# Reading a minibinder's interface with a Knr4/Smi1-like protein

We begin with a helical minibinder of 65 residues, lying with three helices against its target, a Knr4/Smi1-like domain-containing protein from Streptomyces.

Here is the binder: DDRFYWLRENGLFTRKEIKEEFKEFKRFFRRQGIDLSGNFEEFIEEFLRYLEELARERHGFPFEQ

And here is the target: MASPPPLSEAEICEAEAELGIRFPGQYRAYLLRRSAGGTVNRLYRSAVGWGWYGDSSTNYDLLTTDFAPPDSYRAYKDDLDAREPRTQDFADHDAYRAAWGQWDAEYGVFQERMTSGAVFIQDNGCGFSTLLVVSGPLRGSLWFDGRATCDQILPLNLSGQPVSFMDWLAHRSMDLVGW

Predicted structure:
Amino acid sequence: MASPPPLSEAEICEAEAELGIRFPGQYRAYLLRRSAGGTVNRLYRSAVGWGWYGDSSTNYDLLTTDFAPPDSYRAYKDDLDAREPRTQDFADHDAYRAAWGQWDAEYGVFQERMTSGAVFIQDNGCGFSTLLVVSGPLRGSLWFDGRATCDQILPLNLSGQPVSFMDWLAHRSMDLVGW
Amino acid sequence: DDRFYWLRENGLFTRKEIKEEFKEFKRFFRRQGIDLSGNFEEFIEEFLRYLEELARERHGFPFEQ
């Protein structure tokens, strides 16, 4: 299907109520007037509820928790990164693997929280995604998830300003991220 | 996709090391005037090959076993 039809006002209200969020204004207008999907992941109702098609990363239990600016957790992230086990610190590989596994489990919990209040709204390939913030003071902003190469979550800007959803649709996230 | 995870899981690089190497790798290509976004998949594949070569230099040939 080339582009799904827009959602009705009733469907959008139902999705907002079920998900516990208010969609950012430009995204809500897009859903109502343009498409439920198009170049972004399609919002639809499945047997388990409203959600985004093709997305396995959005944590629905954390959608109502505010998205935290990356600077707000930088010290914790730096400490967690510094605690990554290294093979030279262990006498045998089994001990290293056990310690690394425990550290990786802690890191996984943190990674889920790094994207609280955000929807993985577009798959950019190679393990990278674009996030739309739906909860907290940064609601409506767009971010590039650069964590596949162990980089940080980066804001998407156009001409030095946070890009709007409608302007973002006319660009590729890779062109807006400051790589 | 999980090749970066494999490098970390096998102790060849830490997250901090991959982050720093990627920052320098991007800086090198930007100085050459190369459009990173236009060839994104190939750029990431080149970075993975770079890391694999660096691991070989540091640790011998562990990932070919």

The binder's first helix meets the target's Y96, R97 and W100. Its second runs from the target's W103 and Y107, past T149 and C150, to W179, and its third covers the target's C126, F128 and M174.

Every structure and binding effect we discuss is computed, not measured in a laboratory. Each mutant is built on the best design so far, which we call the template.

## 1. G11V

The binder's G11 sits in the loop after the first helix and makes a backbone hydrogen bond to the target's Y96. The short version for G11V: likely much worse binding.

The mutant cannot be placed reliably on the target. Glycine allows backbone angles that branched valine resists, so this turn may need that freedom.

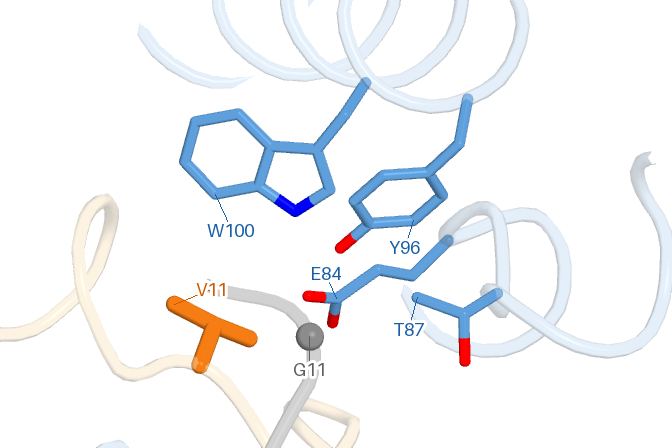
G11V is laid onto the earlier pose near target E84, T87, Y96 and W100, with the old side chain gray, the new one orange and target residues blue. Only one of the repeated predictions is pictured each time, with dashes for its possible hydrogen bonds; the text counts only contacts that most of the models share.

## 2. F47A

In the binder's third helix, F47 rests against the target's T149. For F47A, predicted binding to the target is far lower.

No trustworthy pose emerges. Removing the ring probably leaves a hollow, at the interface or between the binder's own helices.

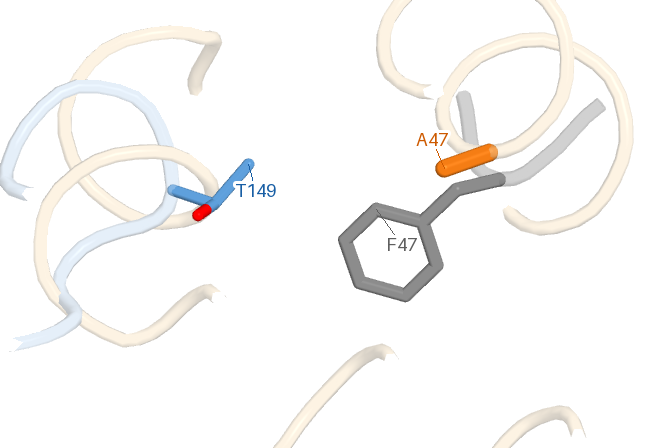
F47A is overlaid on the earlier pose beside target T149.

## 3. D1Y + R15W

The binder's terminal D1 has no lasting target contact. R15, in the second helix, has many: a salt bridge to D81, hydrogen bonds to E84 and Y107, and packing against W103, Y107 and C150. The predicted interaction between the target and the D1Y + R15W mutant suffers badly.

Its position on the target is uncertain. We suspect R15W, since a rigid indole cannot copy arginine's reach and charge, but the changes are not separated.

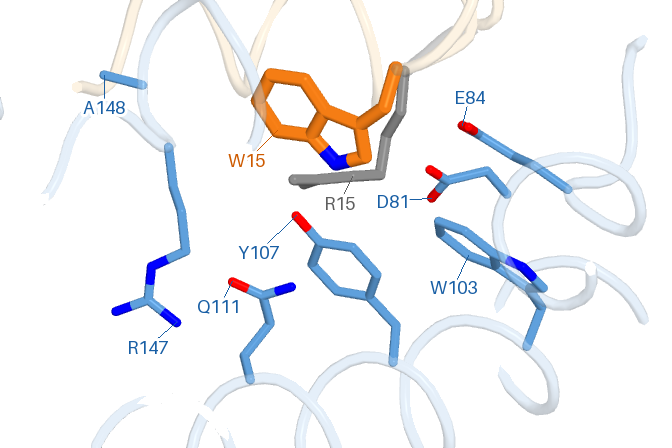
R15W is shown with target D81, E84, W103 and Y107.

## 4. R15H + I18A

The same arginine now changes along with its helix neighbour I18, which lies against the target's T149 and C150. Introduced into the template, R15H + I18A produces a large loss in predicted binding.

We have no dependable structure to inspect. Histidine is shorter and mostly neutral, while alanine gives up nonpolar surface, so either could be responsible.

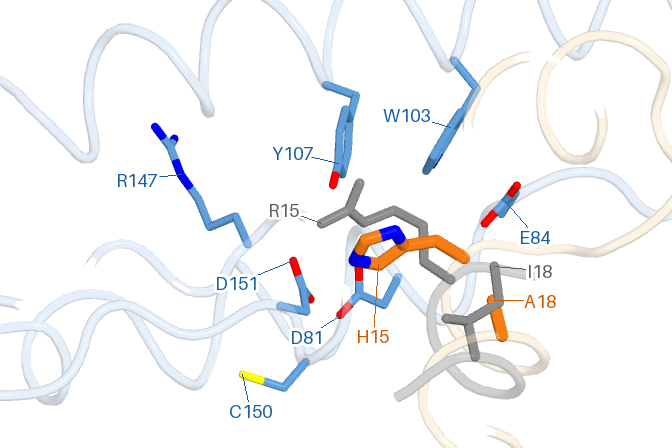
R15H + I18A is shown with target D81, E84, W103, Y107 and C150.

## 5. E9R + L36P

The binder's E9, in the first helix, forms a salt bridge with the target's R97 and leans on W100. Its loop residue L36 contacts the target's W179. The short version for E9R + L36P: likely better binding. This becomes our template.

R9 keeps the W100 contact and a backbone hydrogen bond to R97, but now puts two positive charges together. P36 only grazes W179. The binder's F4 gains target A148, while other contacts go, including the salt bridge from binder K26 to target D151. These contacts do not explain the gain; perhaps proline usefully stiffens the loop.

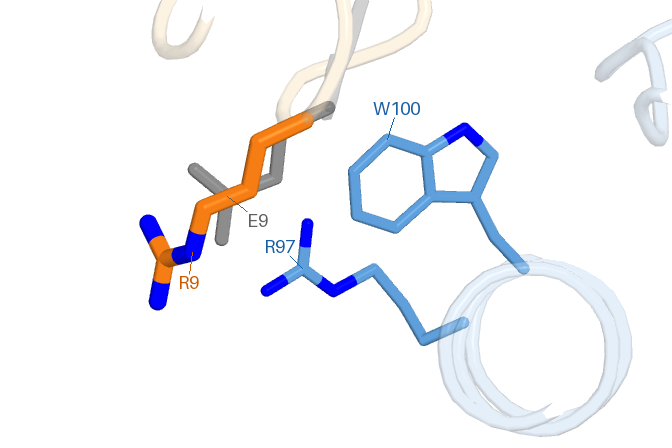
E9R is shown beside target R97 and W100.

## 6. Y5I

Y5, in the binder's first helix, lies against the target's W100 and D104 and hydrogen bonds to the latter. For Y5I, computed binding is lower, so we keep tyrosine.

Isoleucine makes no consistent target contact, although the binder's G11 and R30 recover contacts elsewhere. It is probably too short to reach as the ring does.

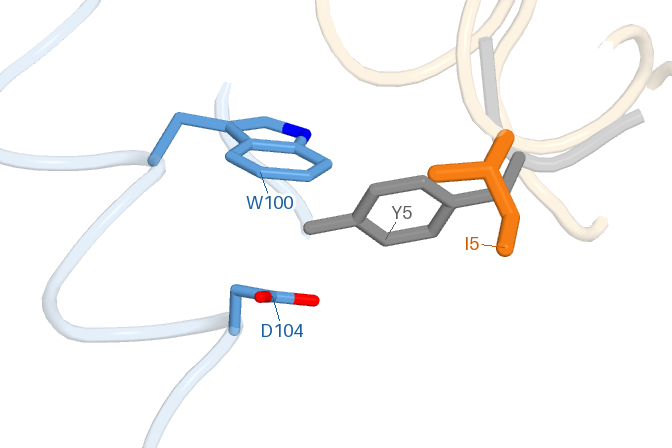
Y5I is shown with target W100 and D104.

## 7. K26I + S37A + I44M

The binder's K26, in the second helix, rests on target W179. Its loop residue S37 touches target M174 and hydrogen bonds to R172 and D175, and its I44, in the third helix, covers target C126 and F128. The modelled interaction between the target and this mutant benefits, and we carry all three changes forward.

The new side chains keep the same packing partners, though A37 drops serine's hydrogen bonds. Elsewhere, binder F22 reaches target F128, and binder R8 and G11 regain bonds to target Y96, while a few contacts lapse. Nonpolar side chains plausibly suit this aromatic, sulfur-rich surface, but we cannot credit any one change.

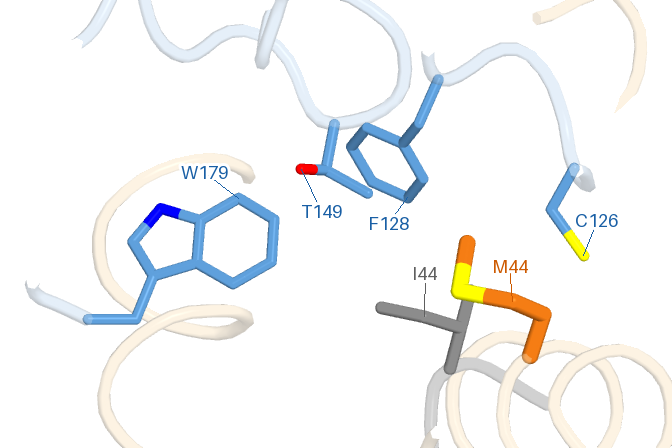
I44M is shown among target C126, F128, T149 and W179.

## 8. I18E + I26M + R27A

All three sit in the binder's second helix: I18 against target T149 and C150, I26 against W179, and R27 just brushing that tryptophan. Introduced into the template, I18E + I26M + R27A produces a steep loss in expected binding.

No convincing complex is found. Burying a charge at position 18 is a likely cause, although the other changes may contribute.

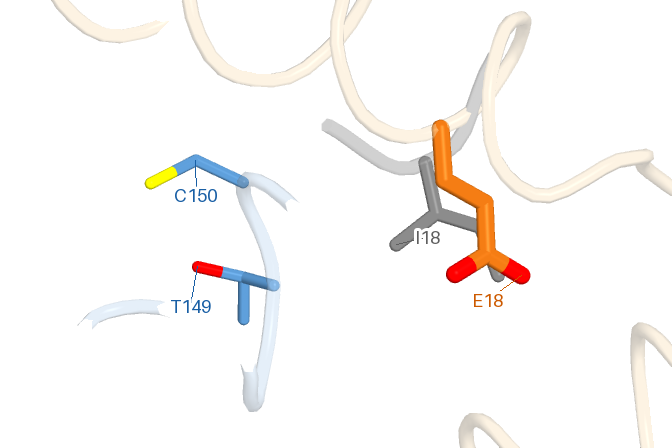
I18E is shown beside target T149 and C150.

## 9. N10E

N10 ends the binder's first helix, only skimming the target's T87, H93, Y96 and R97. The short version for N10E: likely better binding. It joins the template.

E10 forms a salt bridge with R97, and here the change stands alone. That target arginine lost an acidic partner with E9R, so supplying another probably explains the gain.

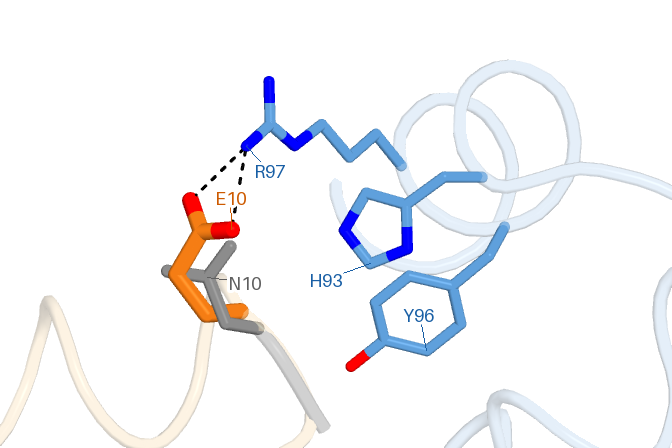
N10E is shown with target H93, Y96 and R97.

## 10. K19Q + F43L

In the binder's second helix, K19 lies against target C150 and D151, near the like charge of K77. F43, in the third, has no regular target contact. For K19Q + F43L, predicted binding is lower.

Q19 keeps the packing, removes the repulsion and hydrogen bonds to D151, so the contacts leave this unexplained. Perhaps lysine's charge helps near D151, or F43 supports the binder's fold.

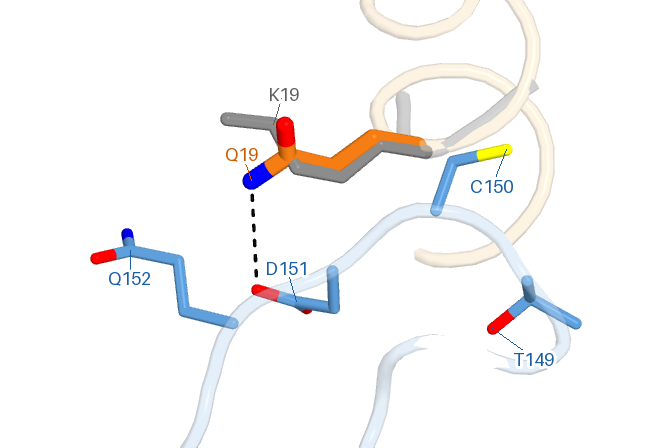
K19Q is shown with target T149, C150, D151 and Q152.

## 11. R8I

R8, in the binder's first helix, makes backbone hydrogen bonds with the target's Y96 and W100 and lies along W100. The computed interaction between the target and the R8I mutant suffers greatly.

Isoleucine retains the Y96 bond and the packing but loses the W100 bond. A new salt bridge from binder R15 to target D104 does not compensate. Arginine's length and polar tip appear to matter.

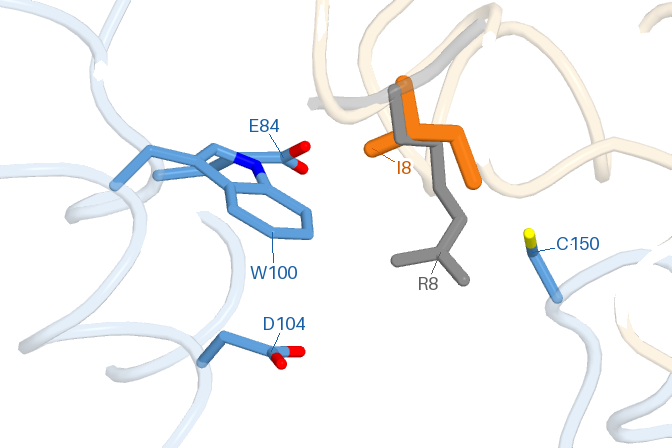
R8I is shown with target E84, W100, D104 and C150.

## 12. E10D + R15F

The binder's E10 pairs with target R97, while its R15 engages target E84, W103, Y107 and C150. Introduced into the template, E10D + R15F produces a large loss in modelled binding.

No reliable pose results. Aspartate shortens the acid's reach, and phenylalanine's ring cannot replace arginine's hydrogen bonds. Repeated losses point toward R15, though each involves another change.

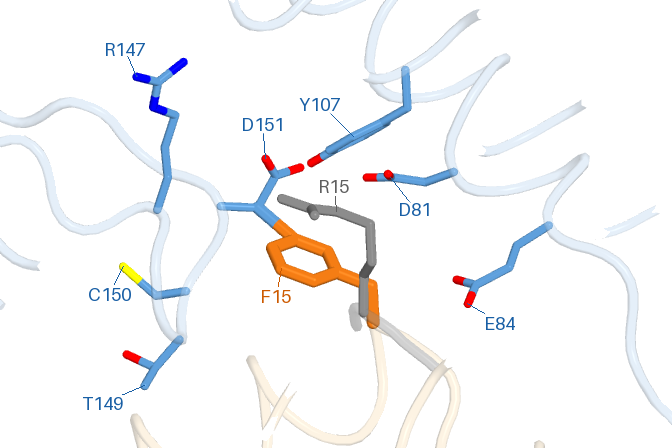
R15F is shown with target D81, E84, Y107 and C150.

## 13. R8Q + E10Y + R30K

The binder's R8 holds target Y96 and W100, and its E10 holds R97. R30, in the second helix, hydrogen bonds to the target backbone at M174 and W179. The short version for R8Q + E10Y + R30K: likely far worse binding.

Q8 loses the W100 bond, as isoleucine did. Y10 gives up the salt bridge, and K30 hardly reaches W179. Polar links vanish at both ends of the interface, and their costs may add up.

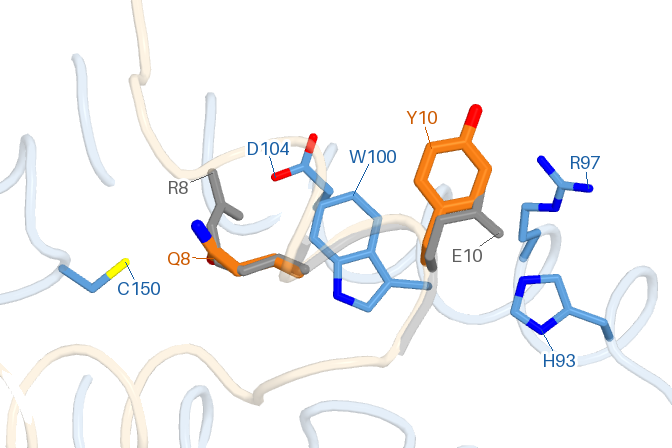
R8Q + E10Y is shown with target H93, R97, W100 and D104.

## 14. G38E

G38, in the loop before the binder's third helix, makes only glancing contact with the target's R172. For G38E, predicted binding is about steady, and the template stays.

Glutamate also just skims R172, forming no salt bridge. An opposite charge nearby seems to offer little unless the groups really pair.

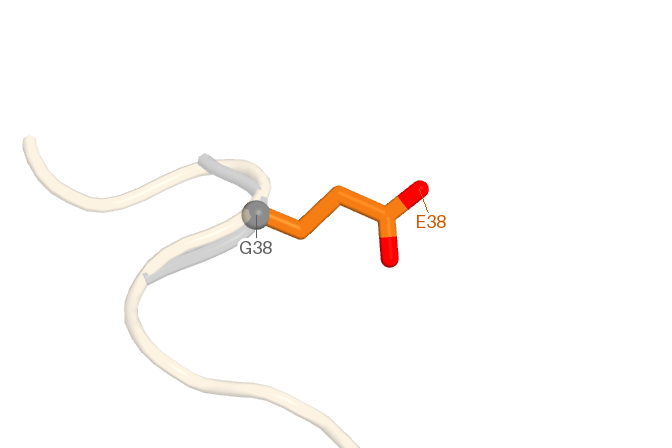
G38E is shown with no target residue close enough to draw.

## 15. F40W

F40, in the binder's third helix, nestles against the target's G125, C126, F128 and M174. The predicted interaction between the target and the F40W mutant suffers.

Tryptophan keeps M174 and picks up W179 but leaves the others. The binder's D35 also loses its salt bridge to target R172, and binder R30 its bond to M174. The larger ring probably does not fit phenylalanine's niche.

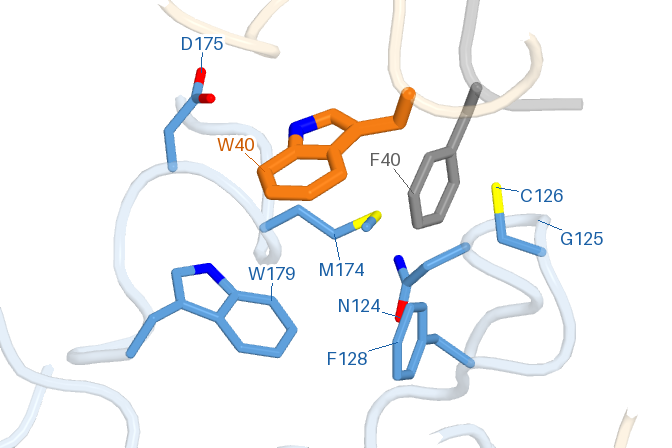
F40W is shown among target G125, C126, F128, M174 and W179.

## 16. F4Y + I18M + K23S

The binder's F4, in the first helix, covers target A148 and T149. In the second, I18 covers T149 and C150, and K23 scarcely meets D151. Introduced into the template, F4Y + I18M + K23S produces a large loss in computed binding.

Y4 and M18 each keep only T149, and S23 has no stable contact. Binder R15 slips off target C150, and binder R8 loses its W100 bond. New polar links to target D104 apparently cannot offset the disturbed packing, though no single change is isolated.

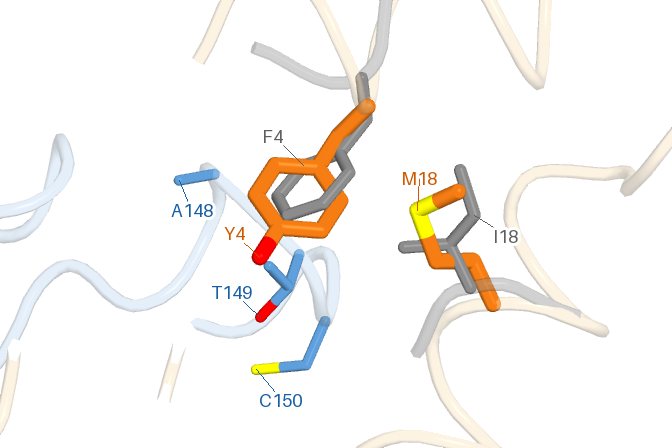
F4Y + I18M is shown with target A148, T149 and C150.

## What this target wants

Our best design carries E9R + N10E + K26I + L36P + S37A + I44M. Its interface is modelled with confidence, and it is predicted to bind far better than the start.

Here is its sequence: DDRFYWLRREGLFTRKEIKEEFKEFIRFFRRQGIDPAGNFEEFMEEFLRYLEELARERHGFPFEQ

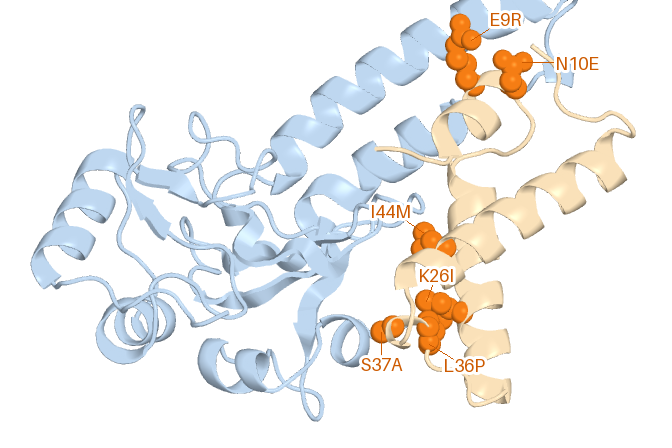
The final complex shows the target in pale blue, the binder in pale orange and the changed side chains as orange spheres.

At the target's Y96, R97 and W100, the predictions favor a binder with tyrosine at 5, arginine at 8, glutamate at 10 and glycine at 11. Around target A148 to C150, they favor keeping the nonpolar F4 and I18 and the long, hydrogen-bonding R15, although that evidence comes from combined changes. F47 is worth keeping too, possibly for the fold.

Over target C126, F128, M174 and W179, they favor a nonpolar face built from the binder's F22, I26, A37, F40 and M44, with R30 bonding to the target backbone alongside.

They argue against valine in the glycine turn, a larger ring at 40, shorter side chains at 5, 8 or 47 and, less certainly, a charge at 18. Added charge looks most useful where it reaches a definite partner, as the binder's E10 does with the target's R97.